The starting design is an antibody Fv set against a helix and neighbouring loops of a nucleotidyltransferase domain-containing protein from Thiohalorhabdus denitrificans. Every structure and binding outcome here is a computer prediction, not a measurement.

Target: MVRTIASSPGQPIPERVQEVALLAAAAVREELGPGARVVWFGSWPRGQARPRSDLDLGVERDPAISPGELAKARERLEDLPTLYSVDLVDLGEAGPTLREEVEREGMAL

Starting design: VH: QVQLVQSGAEVKKPGSSVKVSCKASGGSINYLSNSVSWVRQAPGQGLEWMGGIVFITGKTNYAQKFQGRVTITADESTSTAYMELSSLRSEDTAVYYCARTDIYTGVTVWGQGTTVTVSS VL: DIQMTQSPSSVSTSVGDRVTITCRASQDIMDELAWYQQKPGKAPKLLIYDADSLASGVPSRFSGSGSGTDFTLTISTLQPEDFATYYCQQDFSYPHTFGGGTKVDIK

A model of the two together, with the target as the first chain:
């Protein structure tokens, strides 16, 4: 069970970076619908990020996300007016290593 | 370009409350990518962060010094943020500023300030 | 709360001089630091955000540097309009605390 950003114990992530992640998740849901589950993973939730490190987002949905829908969501994220690069991965297509990382370290958005 | 226009100067008695408004033009005050902070400056003193509201979370945060006395709200329909400070004391005499930050860029714009004078 | 220690509290200087103002955070704030300029009777004006990013319309003689706990604002060649008070502010975590300010005055 991934923790949520709102309930996470005092992670040393800048407030503005957390807010950008939430805005990015909202943008993903505008493209994929409110049923899309978005999880923040990678260096930020792990506590290993440097200033301006990429934001790594995973998304999953039932029914599965089509390649075209994923491309549109990625394009939406590229258009955000922020200096952070936001990467999007379809967790429905992820291998076990990535799924284990998300489960261990991810933060629900 | 977004401009913030604040309500006019107030003279208040100790123990009363003041509510300062901050209206955005050329953009919305409470767009999801925005936050609004309230900052005050007593005569001859530095800047003091009082609190703020973040629209993507709907959360308010207050400096501990003001917790219980300050309330920050926003009205989307009028594009206006508010700061209310209660139980006023002479030490609350200051210029009160609103500041709006674009969360994506970190760029902040400021209102012109509202002078609140607390005297008997 | 994160304390921001700004130094010097004032500096007396001349047009053309290089001015350096420092700000130290009581904990690691990464690059989450802004610099503001304030002239008497006016609202603060953003100069630098994210430690080293120049705000729109701010002259290139202003620069910011630092990460972690130690930050610097530099004015490479002071101009007459640069006499003002300068503040740092961290926005790493709430409350978003300010430094005590640095007044830059004409010598």
């Amino acid at each position: 069970m991934v923790r949520t950003i709102a309930s996470s114990p005092g992670q040393p992530i800048p407030e503005r970076v957390q807010e950008v992640a939430l805005l990015a998740a909202a943008a993903v849901r505008e493209e994929l619908g409110p049923g899309a589950r978005v999880v923040w993973f990678g260096s930020w939730p792990r506590g290993q990020a440097r200033p301006r490190s990429d934001l790594d987002l995973g998304v999953e949905r039932d029914p599965a996300i089509s390649p075209g829908e994923l491309a549109k969501a990625r394009e939406r994220l590229e258009d955000l007016p922020t200096l952070y690069s936001v990467d999007l991965v379809d967790l429905g297509e992820a291998g076990p290593t990535l799924r284990e990382e998300v489960e261990r370290e991810g933060m629900a958005l | 370009q977004v401009q913030l226009v604040q309500s006019g100067a107030e003279v208040k008695k100790p123990g009363s409350s003041v509510k300062v408004s901050c209206k955005a033009s050329g953009g919305s005050i409470n767009y999801l990518s925005n936050s609004v902070s309230w900052v005050r400056q007593a005569p001859g003193q530095g800047l003091e962060w009082m609190g703020g509201i973040v629209f993507i979370t709907g959360k308010t945060n207050y400096a501990q010094k003001f917790q219980g006395r300050v309330t920050i709200t926003a009205d989307e329909s009028t594009s206006t943020a508010y700061m209310e400070l209660s139980s006023l004391r002479s030490e609350d005499t200051a210029v009160y500023y609103c500041a709006r930050t674009d969360i994506y860029t970190g760029v902040t714009v400021w209102g012109q300030g509202t002078t609140v004078t607390v005297s008997s | 709360d994160i304390q921001m220690t700004q130094s010097p509290s004032s500096v007396s200087t001349s047009v053309g001089d290089r001015v350096t103002i420092t700000c130290r955070a009581s904990q690691d704030i990464m690059d989450e630091l802004a610099w503001y300029q304030q002239k008497p009777g006016k609202a603060p004006k953003l100069l630098i955000y994210d430690a080293d990013s120049l705000a729109s319309g701010v002259p290139s003689r202003f620069s910011g540097s630092g990460s972690g706990t130690d930050f610097t604002l530099t004015i490479s060649t002071l101009q007459p309009e640069d006499f003002a008070t300068y503040y740092c502010q961290q926005d790493f975590s709430y409350p978003h605390t300010f430094g005590g300010g640095t007044k830059v005055d004409i010598k």

With each chain numbered sequentially, heavy-chain I56, I103 and Y104 gather around target L23 on the helix. The light chain covers target P14 and offers acidic side chains to target R16 and R52. Each variant is built on the template, meaning the best design so far, and its swaps carry forward only if it replaces that template.

## Heavy-chain Y104E

Heavy-chain Y104 rests against target L23, L80, P81 and T82. Would you expect Y104E to help the binder engage?

Prediction: No, it should hinder engagement severely. No reliable bound arrangement emerges, probably because this greasy patch is a poor home for a charge.

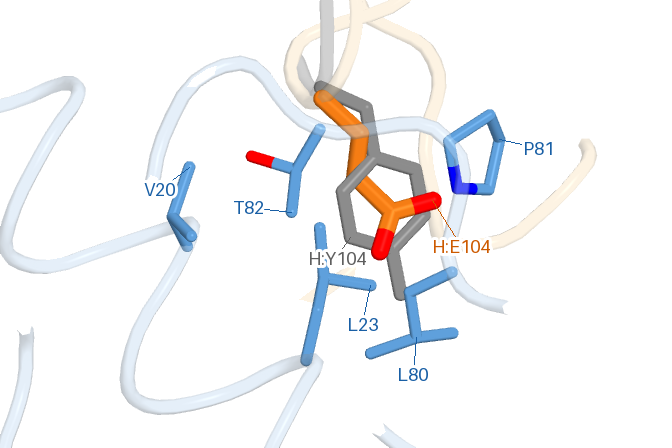
Heavy-chain Y104E near target L23, L80 and P81, with the old side chain gray, the new one orange and target residues blue. Dashes in these pictures mark polar contacts in a single prediction; the description keeps to bonds found in a majority of the models.

## Heavy-chain N30V + light-chain S53T

Heavy-chain N30 has no lasting target contact, while light-chain S53 hydrogen-bonds to target R52. Do these swaps make the binder less sticky?

Prediction: No, it should be stickier, and this becomes the template. The threonine keeps the hydrogen bond, the valine gains no contact, and light-chain E32 loses its salt bridge to target R16. These contacts don't explain the gain.

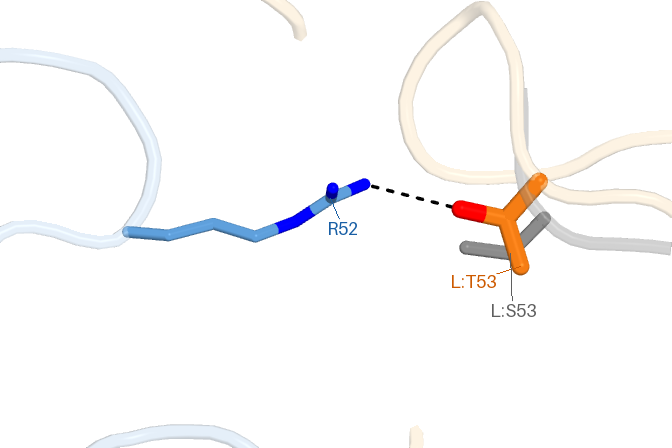
Light-chain S53T beside target R52.

## Heavy-chain S33G + T57I + Y104M + light-chain F92Y

Heavy-chain S33 and Y104 meet target L23, heavy-chain T57 grazes target L22, and light-chain F92 covers target P12 and P14. Would one anticipate weaker binding from this variant?

Prediction: No, comparable binding is anticipated. Methionine keeps the old tyrosine's contacts and adds target V20, and isoleucine settles against target L22. However, glycine only skims target L23, and the new tyrosine misses target P12. Gains and losses may cancel.

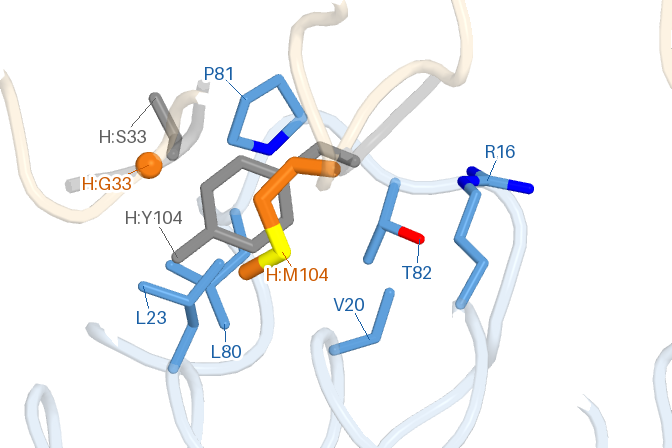
Heavy-chain Y104M + S33G with target V20, L23 and P81.

## Light-chain M30W

Light-chain M30 nestles among target P14, W44, R50 and P51. How does M30W affect binding?

Prediction: Unfavourably, as binding is expected to suffer. Tryptophan touches the same residues, but light-chain D31 leaves target P51 and light-chain T53 loses its bond to target R52. The bulkier ring may displace its neighbours.

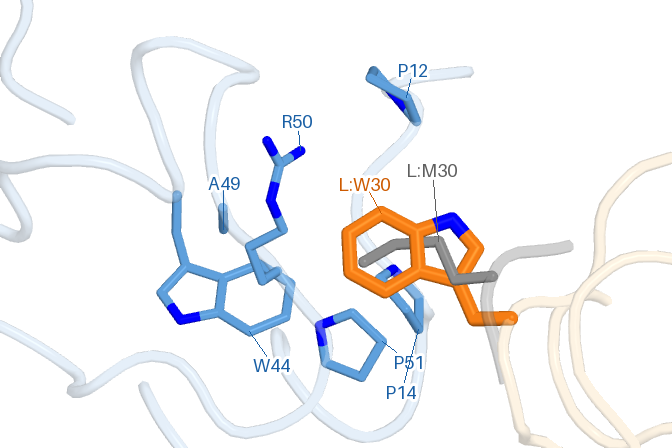
Light-chain M30W among target P14, W44, R50 and P51.

## Heavy-chain L32Y + light-chain E32L

Heavy-chain L32 brushes target L23, and light-chain E32 lies against target P14. Should this pair help engagement?

Prediction: No, modelled engagement seems unaffected. Tyrosine sits more fully against target L23, and leucine stays on target P14. Target R16 trades a bond with heavy-chain Y104 for bonds with heavy-chain T105 and light-chain D91, perhaps to little net effect.

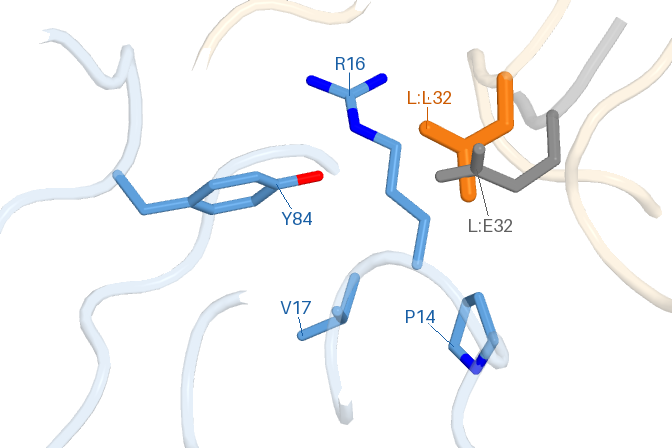
Light-chain E32L near target P14 and R16.

## Heavy-chain I103H

Heavy-chain I103 lies along target E19, V20 and L23, and its backbone bonds to target R16. Is the I103H variant less sticky?

Prediction: Yes, it should be far less sticky. The complex cannot be modelled with confidence. A flat, polar ring probably suits this face of the helix poorly.

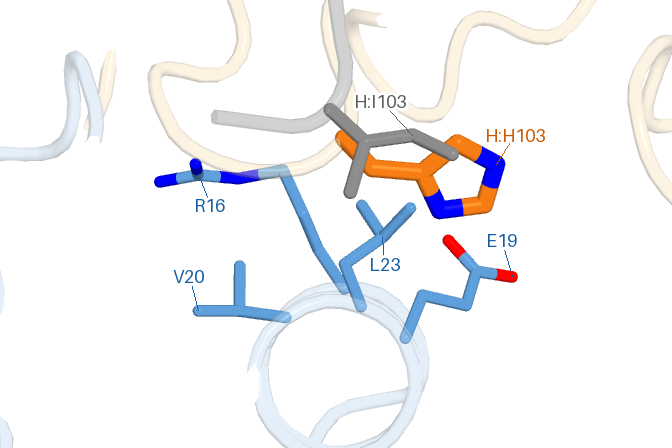
Heavy-chain I103H laid onto the template's pose, beside target E19, V20 and L23.

## Heavy-chain T57S + I103L + light-chain S93K + Y94V

Heavy-chain T57 and light-chain S93 only skim the helix that heavy-chain I103 presses against. Light-chain Y94 leans on target E15 and hydrogen-bonds to target E19. Would one expect this variant to bind less well?

Prediction: Yes, much weaker binding is expected. With no dependable placement to inspect and several swaps made together, none can be singled out.

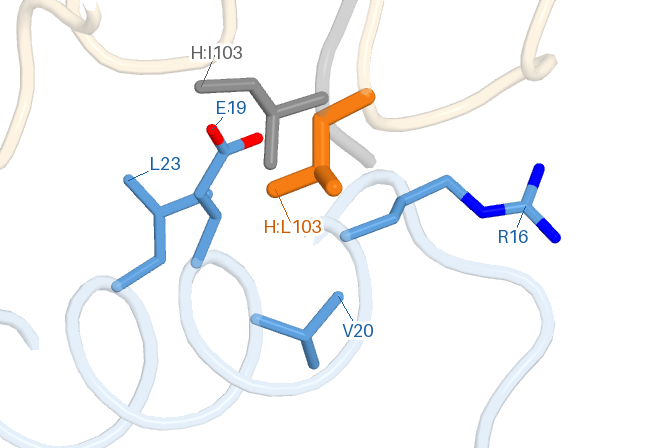
Heavy-chain I103L with target R16, E19, V20 and L23.

## Heavy-chain Y104H

Heavy-chain Y104 spans target L23 and the loop around target P81. What does a smaller ring do here?

Prediction: It is very unfavourable for computed binding, leaving no trustworthy bound structure. Histidine's polarity is a likely cause, suggesting that a ring alone is not enough.

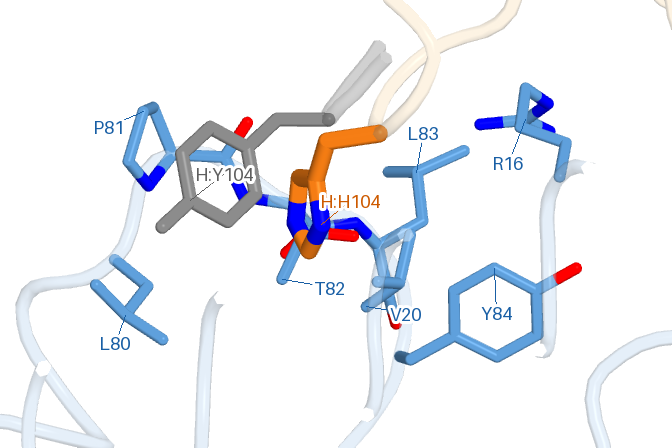
Heavy-chain Y104H laid onto the template's pose, near target L80, P81 and T82.

## Heavy-chain Y104T + light-chain S93T

Heavy-chain Y104 reaches target L23 and L80, while light-chain S93 grazes target E15. Would you expect two threonines to help?

Prediction: No, they should hinder engagement. Light-chain T93 still only grazes its neighbour. Heavy-chain T104 holds target P81 and T82 but loses both leucines and the bond to target R16, so it may be too short and polar.

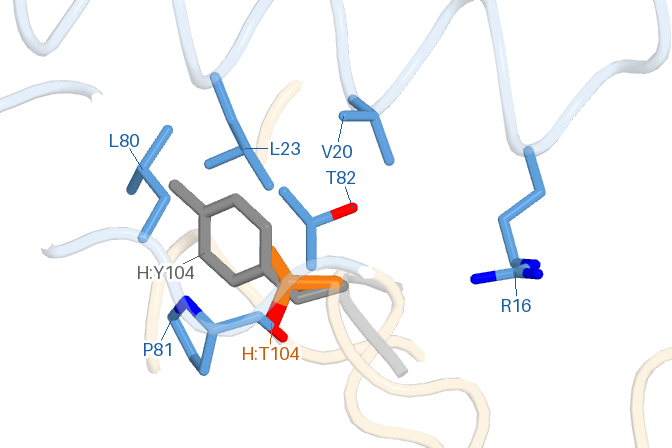
Heavy-chain Y104T with target L23, L80, P81 and T82.

## Light-chain S93D + Y94W

Light-chain S93 and Y94 sit by target E15, with the tyrosine hydrogen-bonded to target E19. Do these swaps reduce stickiness?

Prediction: Yes, a large drop is expected. Tryptophan hydrogen-bonds to target E15 instead of E19, and aspartate brings negative charge near target E15. Either change could be responsible.

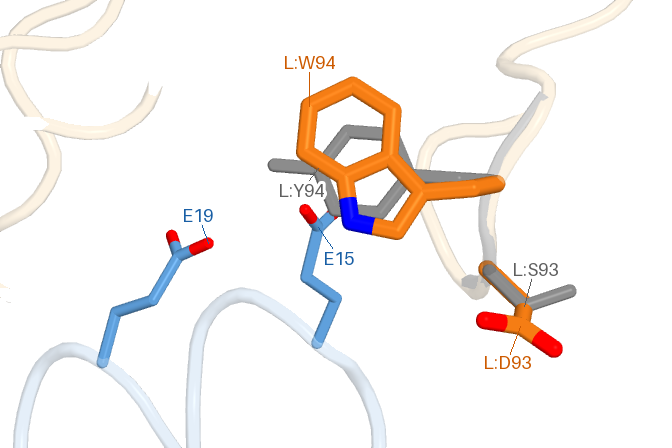
Light-chain S93D + Y94W facing target E15 and E19.

## Light-chain D50A

Light-chain D50 forms a salt bridge with target R16. Would one anticipate weaker binding from D50A?

Prediction: No, similar binding is anticipated. Alanine makes a backbone hydrogen bond to target R52, and light-chain E32 takes over the bridge to target R16, which plausibly compensates.

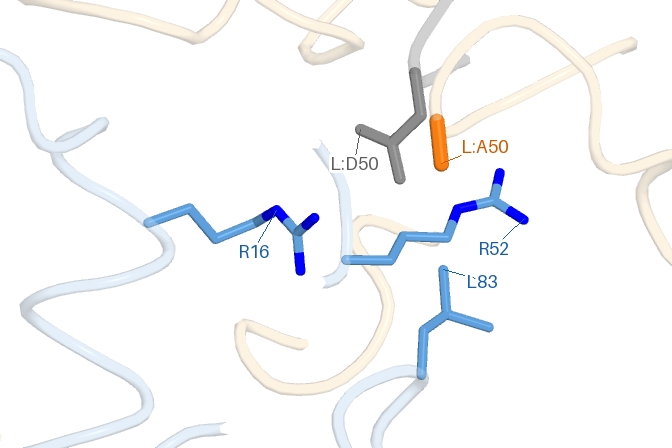
Light-chain D50A near target R16 and R52.

## Heavy-chain Y104L

Besides covering the greasy patch, heavy-chain Y104 makes backbone hydrogen bonds to target R16 and T82. What is the effect of Y104L?

Prediction: Favourable, as modelled binding improves, and this becomes the template. Leucine keeps those bonds and touches target L23, P81 and T82. Heavy-chain T105 now meets target P81 with a backbone hydrogen bond, and heavy-chain L32 settles onto target L23. A compact nonpolar side chain may let the loop sit closer.

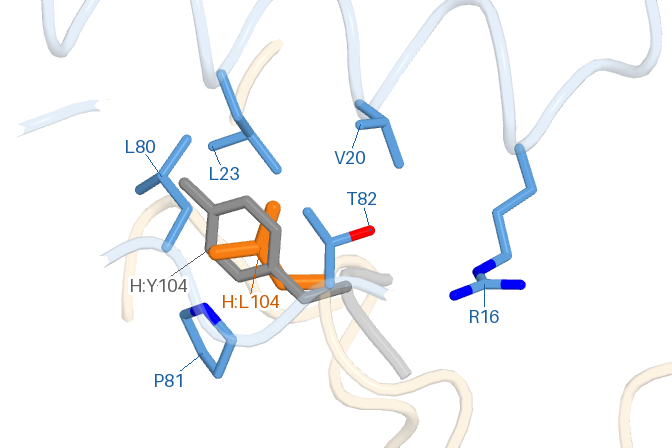
Heavy-chain Y104L among target L23, P81 and T82.

## Light-chain D91T

Light-chain D91 makes only glancing contact with target R16. Should D91T help engagement?

Prediction: No, computed engagement is about the same. Threonine has no lasting contact, and heavy-chain L32 slips off target L23. The aspartate probably contributes little.

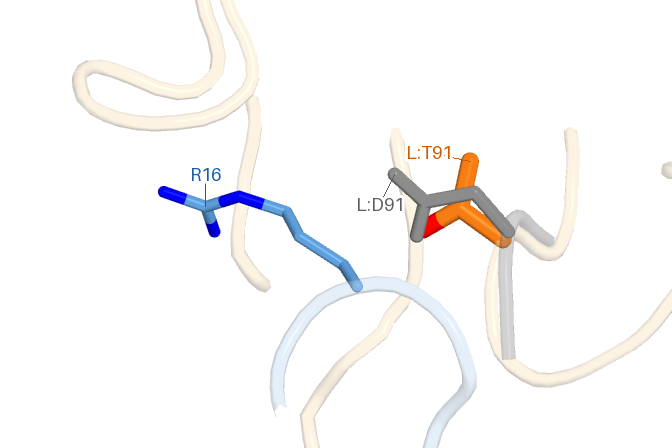
Light-chain D91T near target R16.

## Heavy-chain I56H

Heavy-chain I56 rests on target E19, L22 and L23. Does I56H make the binder less sticky?

Prediction: Yes, it should be less sticky. Histidine keeps both leucines but loses target E19, and heavy-chain L32 leaves target L23. The leucines probably prefer a nonpolar partner.

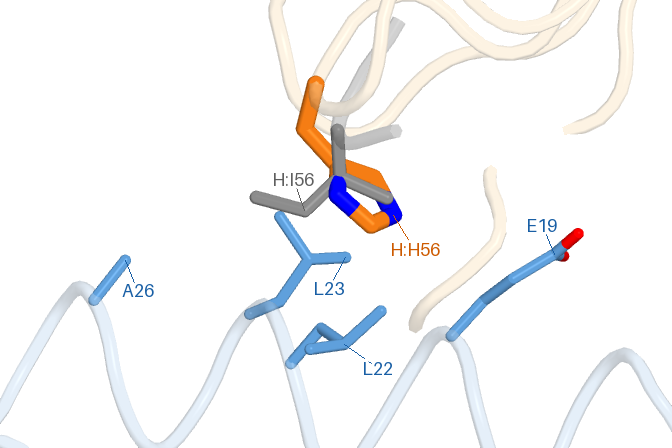
Heavy-chain I56H beside target E19, L22 and L23.

## Heavy-chain I29L + L32K + light-chain E32Q + H96N

Heavy-chain L32 touches target L23, and light-chain E32 touches target P14. The other two positions have no lasting contact. Would one expect this variant to bind less well?

Prediction: No, better binding is expected, and this becomes the template. Both contacts survive, and lysine adds a salt bridge to target E30. That bridge is a plausible reason, though no variant isolates it.

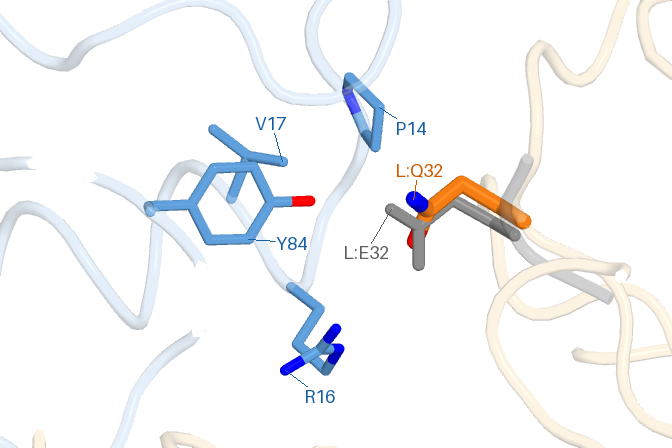
Light-chain E32Q near target P14 and R16.

## Heavy-chain V30N + I56L + V107T + light-chain Q32E

Heavy-chain I56 meets target L22 and L23, and light-chain Q32 meets target P14. Neither valine holds a target contact. How do these swaps affect binding?

Prediction: Unfavourably, with weaker binding expected. The swapped positions keep their contacts, but heavy-chain K32 leaves target L23 and heavy-chain T105 loses its bond to target P81. The cost may be indirect.

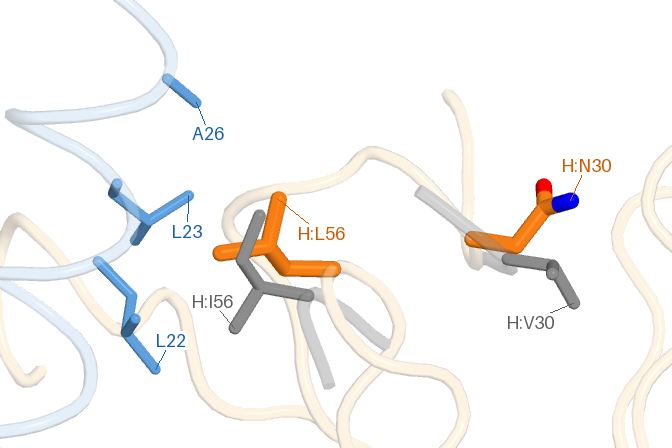
Heavy-chain I56L + V30N with target L22, L23 and A26.

## What the target wants

The best design carries heavy-chain I29L + N30V + L32K + Y104L and light-chain E32Q + S53T + H96N. It is predicted to bind far better than the start, through a confidently modelled interface.

Final design: VH: QVQLVQSGAEVKKPGSSVKVSCKASGGSLVYKSNSVSWVRQAPGQGLEWMGGIVFITGKTNYAQKFQGRVTITADESTSTAYMELSSLRSEDTAVYYCARTDILTGVTVWGQGTTVTVSS VL: DIQMTQSPSSVSTSVGDRVTITCRASQDIMDQLAWYQQKPGKAPKLLIYDADTLASGVPSRFSGSGSGTDFTLTISTLQPEDFATYYCQQDFSYPNTFGGGTKVDIK

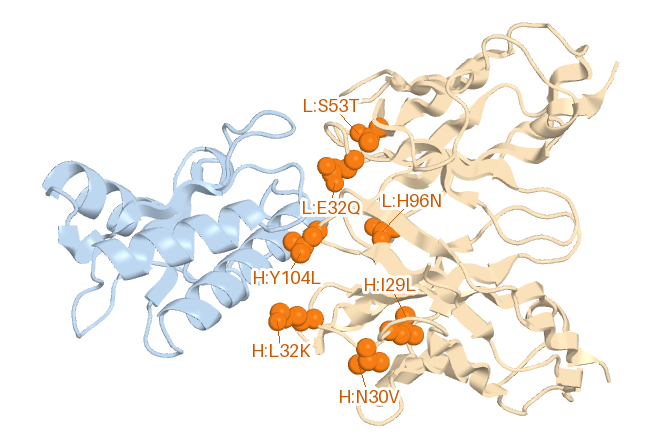
The final complex, with the target pale blue, the binder pale orange and side chains that differ from the start as orange spheres.

The predictions favour nonpolar side chains around target L23: isoleucine at heavy-chain 56 and 103, and leucine at heavy-chain 104, where tyrosine and apparently methionine also fit. At the edge, heavy-chain K32 can reach target E30, though its separate value is untested.

On the light chain, they favour M30 against target P14 and W44, and probably Y94 bonded to target E19. Light-chain D50 pairs with target R16 and seems dispensable when another acid can step in.

The swaps to avoid, by these predictions, are histidine at heavy-chain 56 or 103, polar or charged residues at heavy-chain 104, and tryptophan at light-chain 30. Changing light-chain 93 and 94 together also looks risky.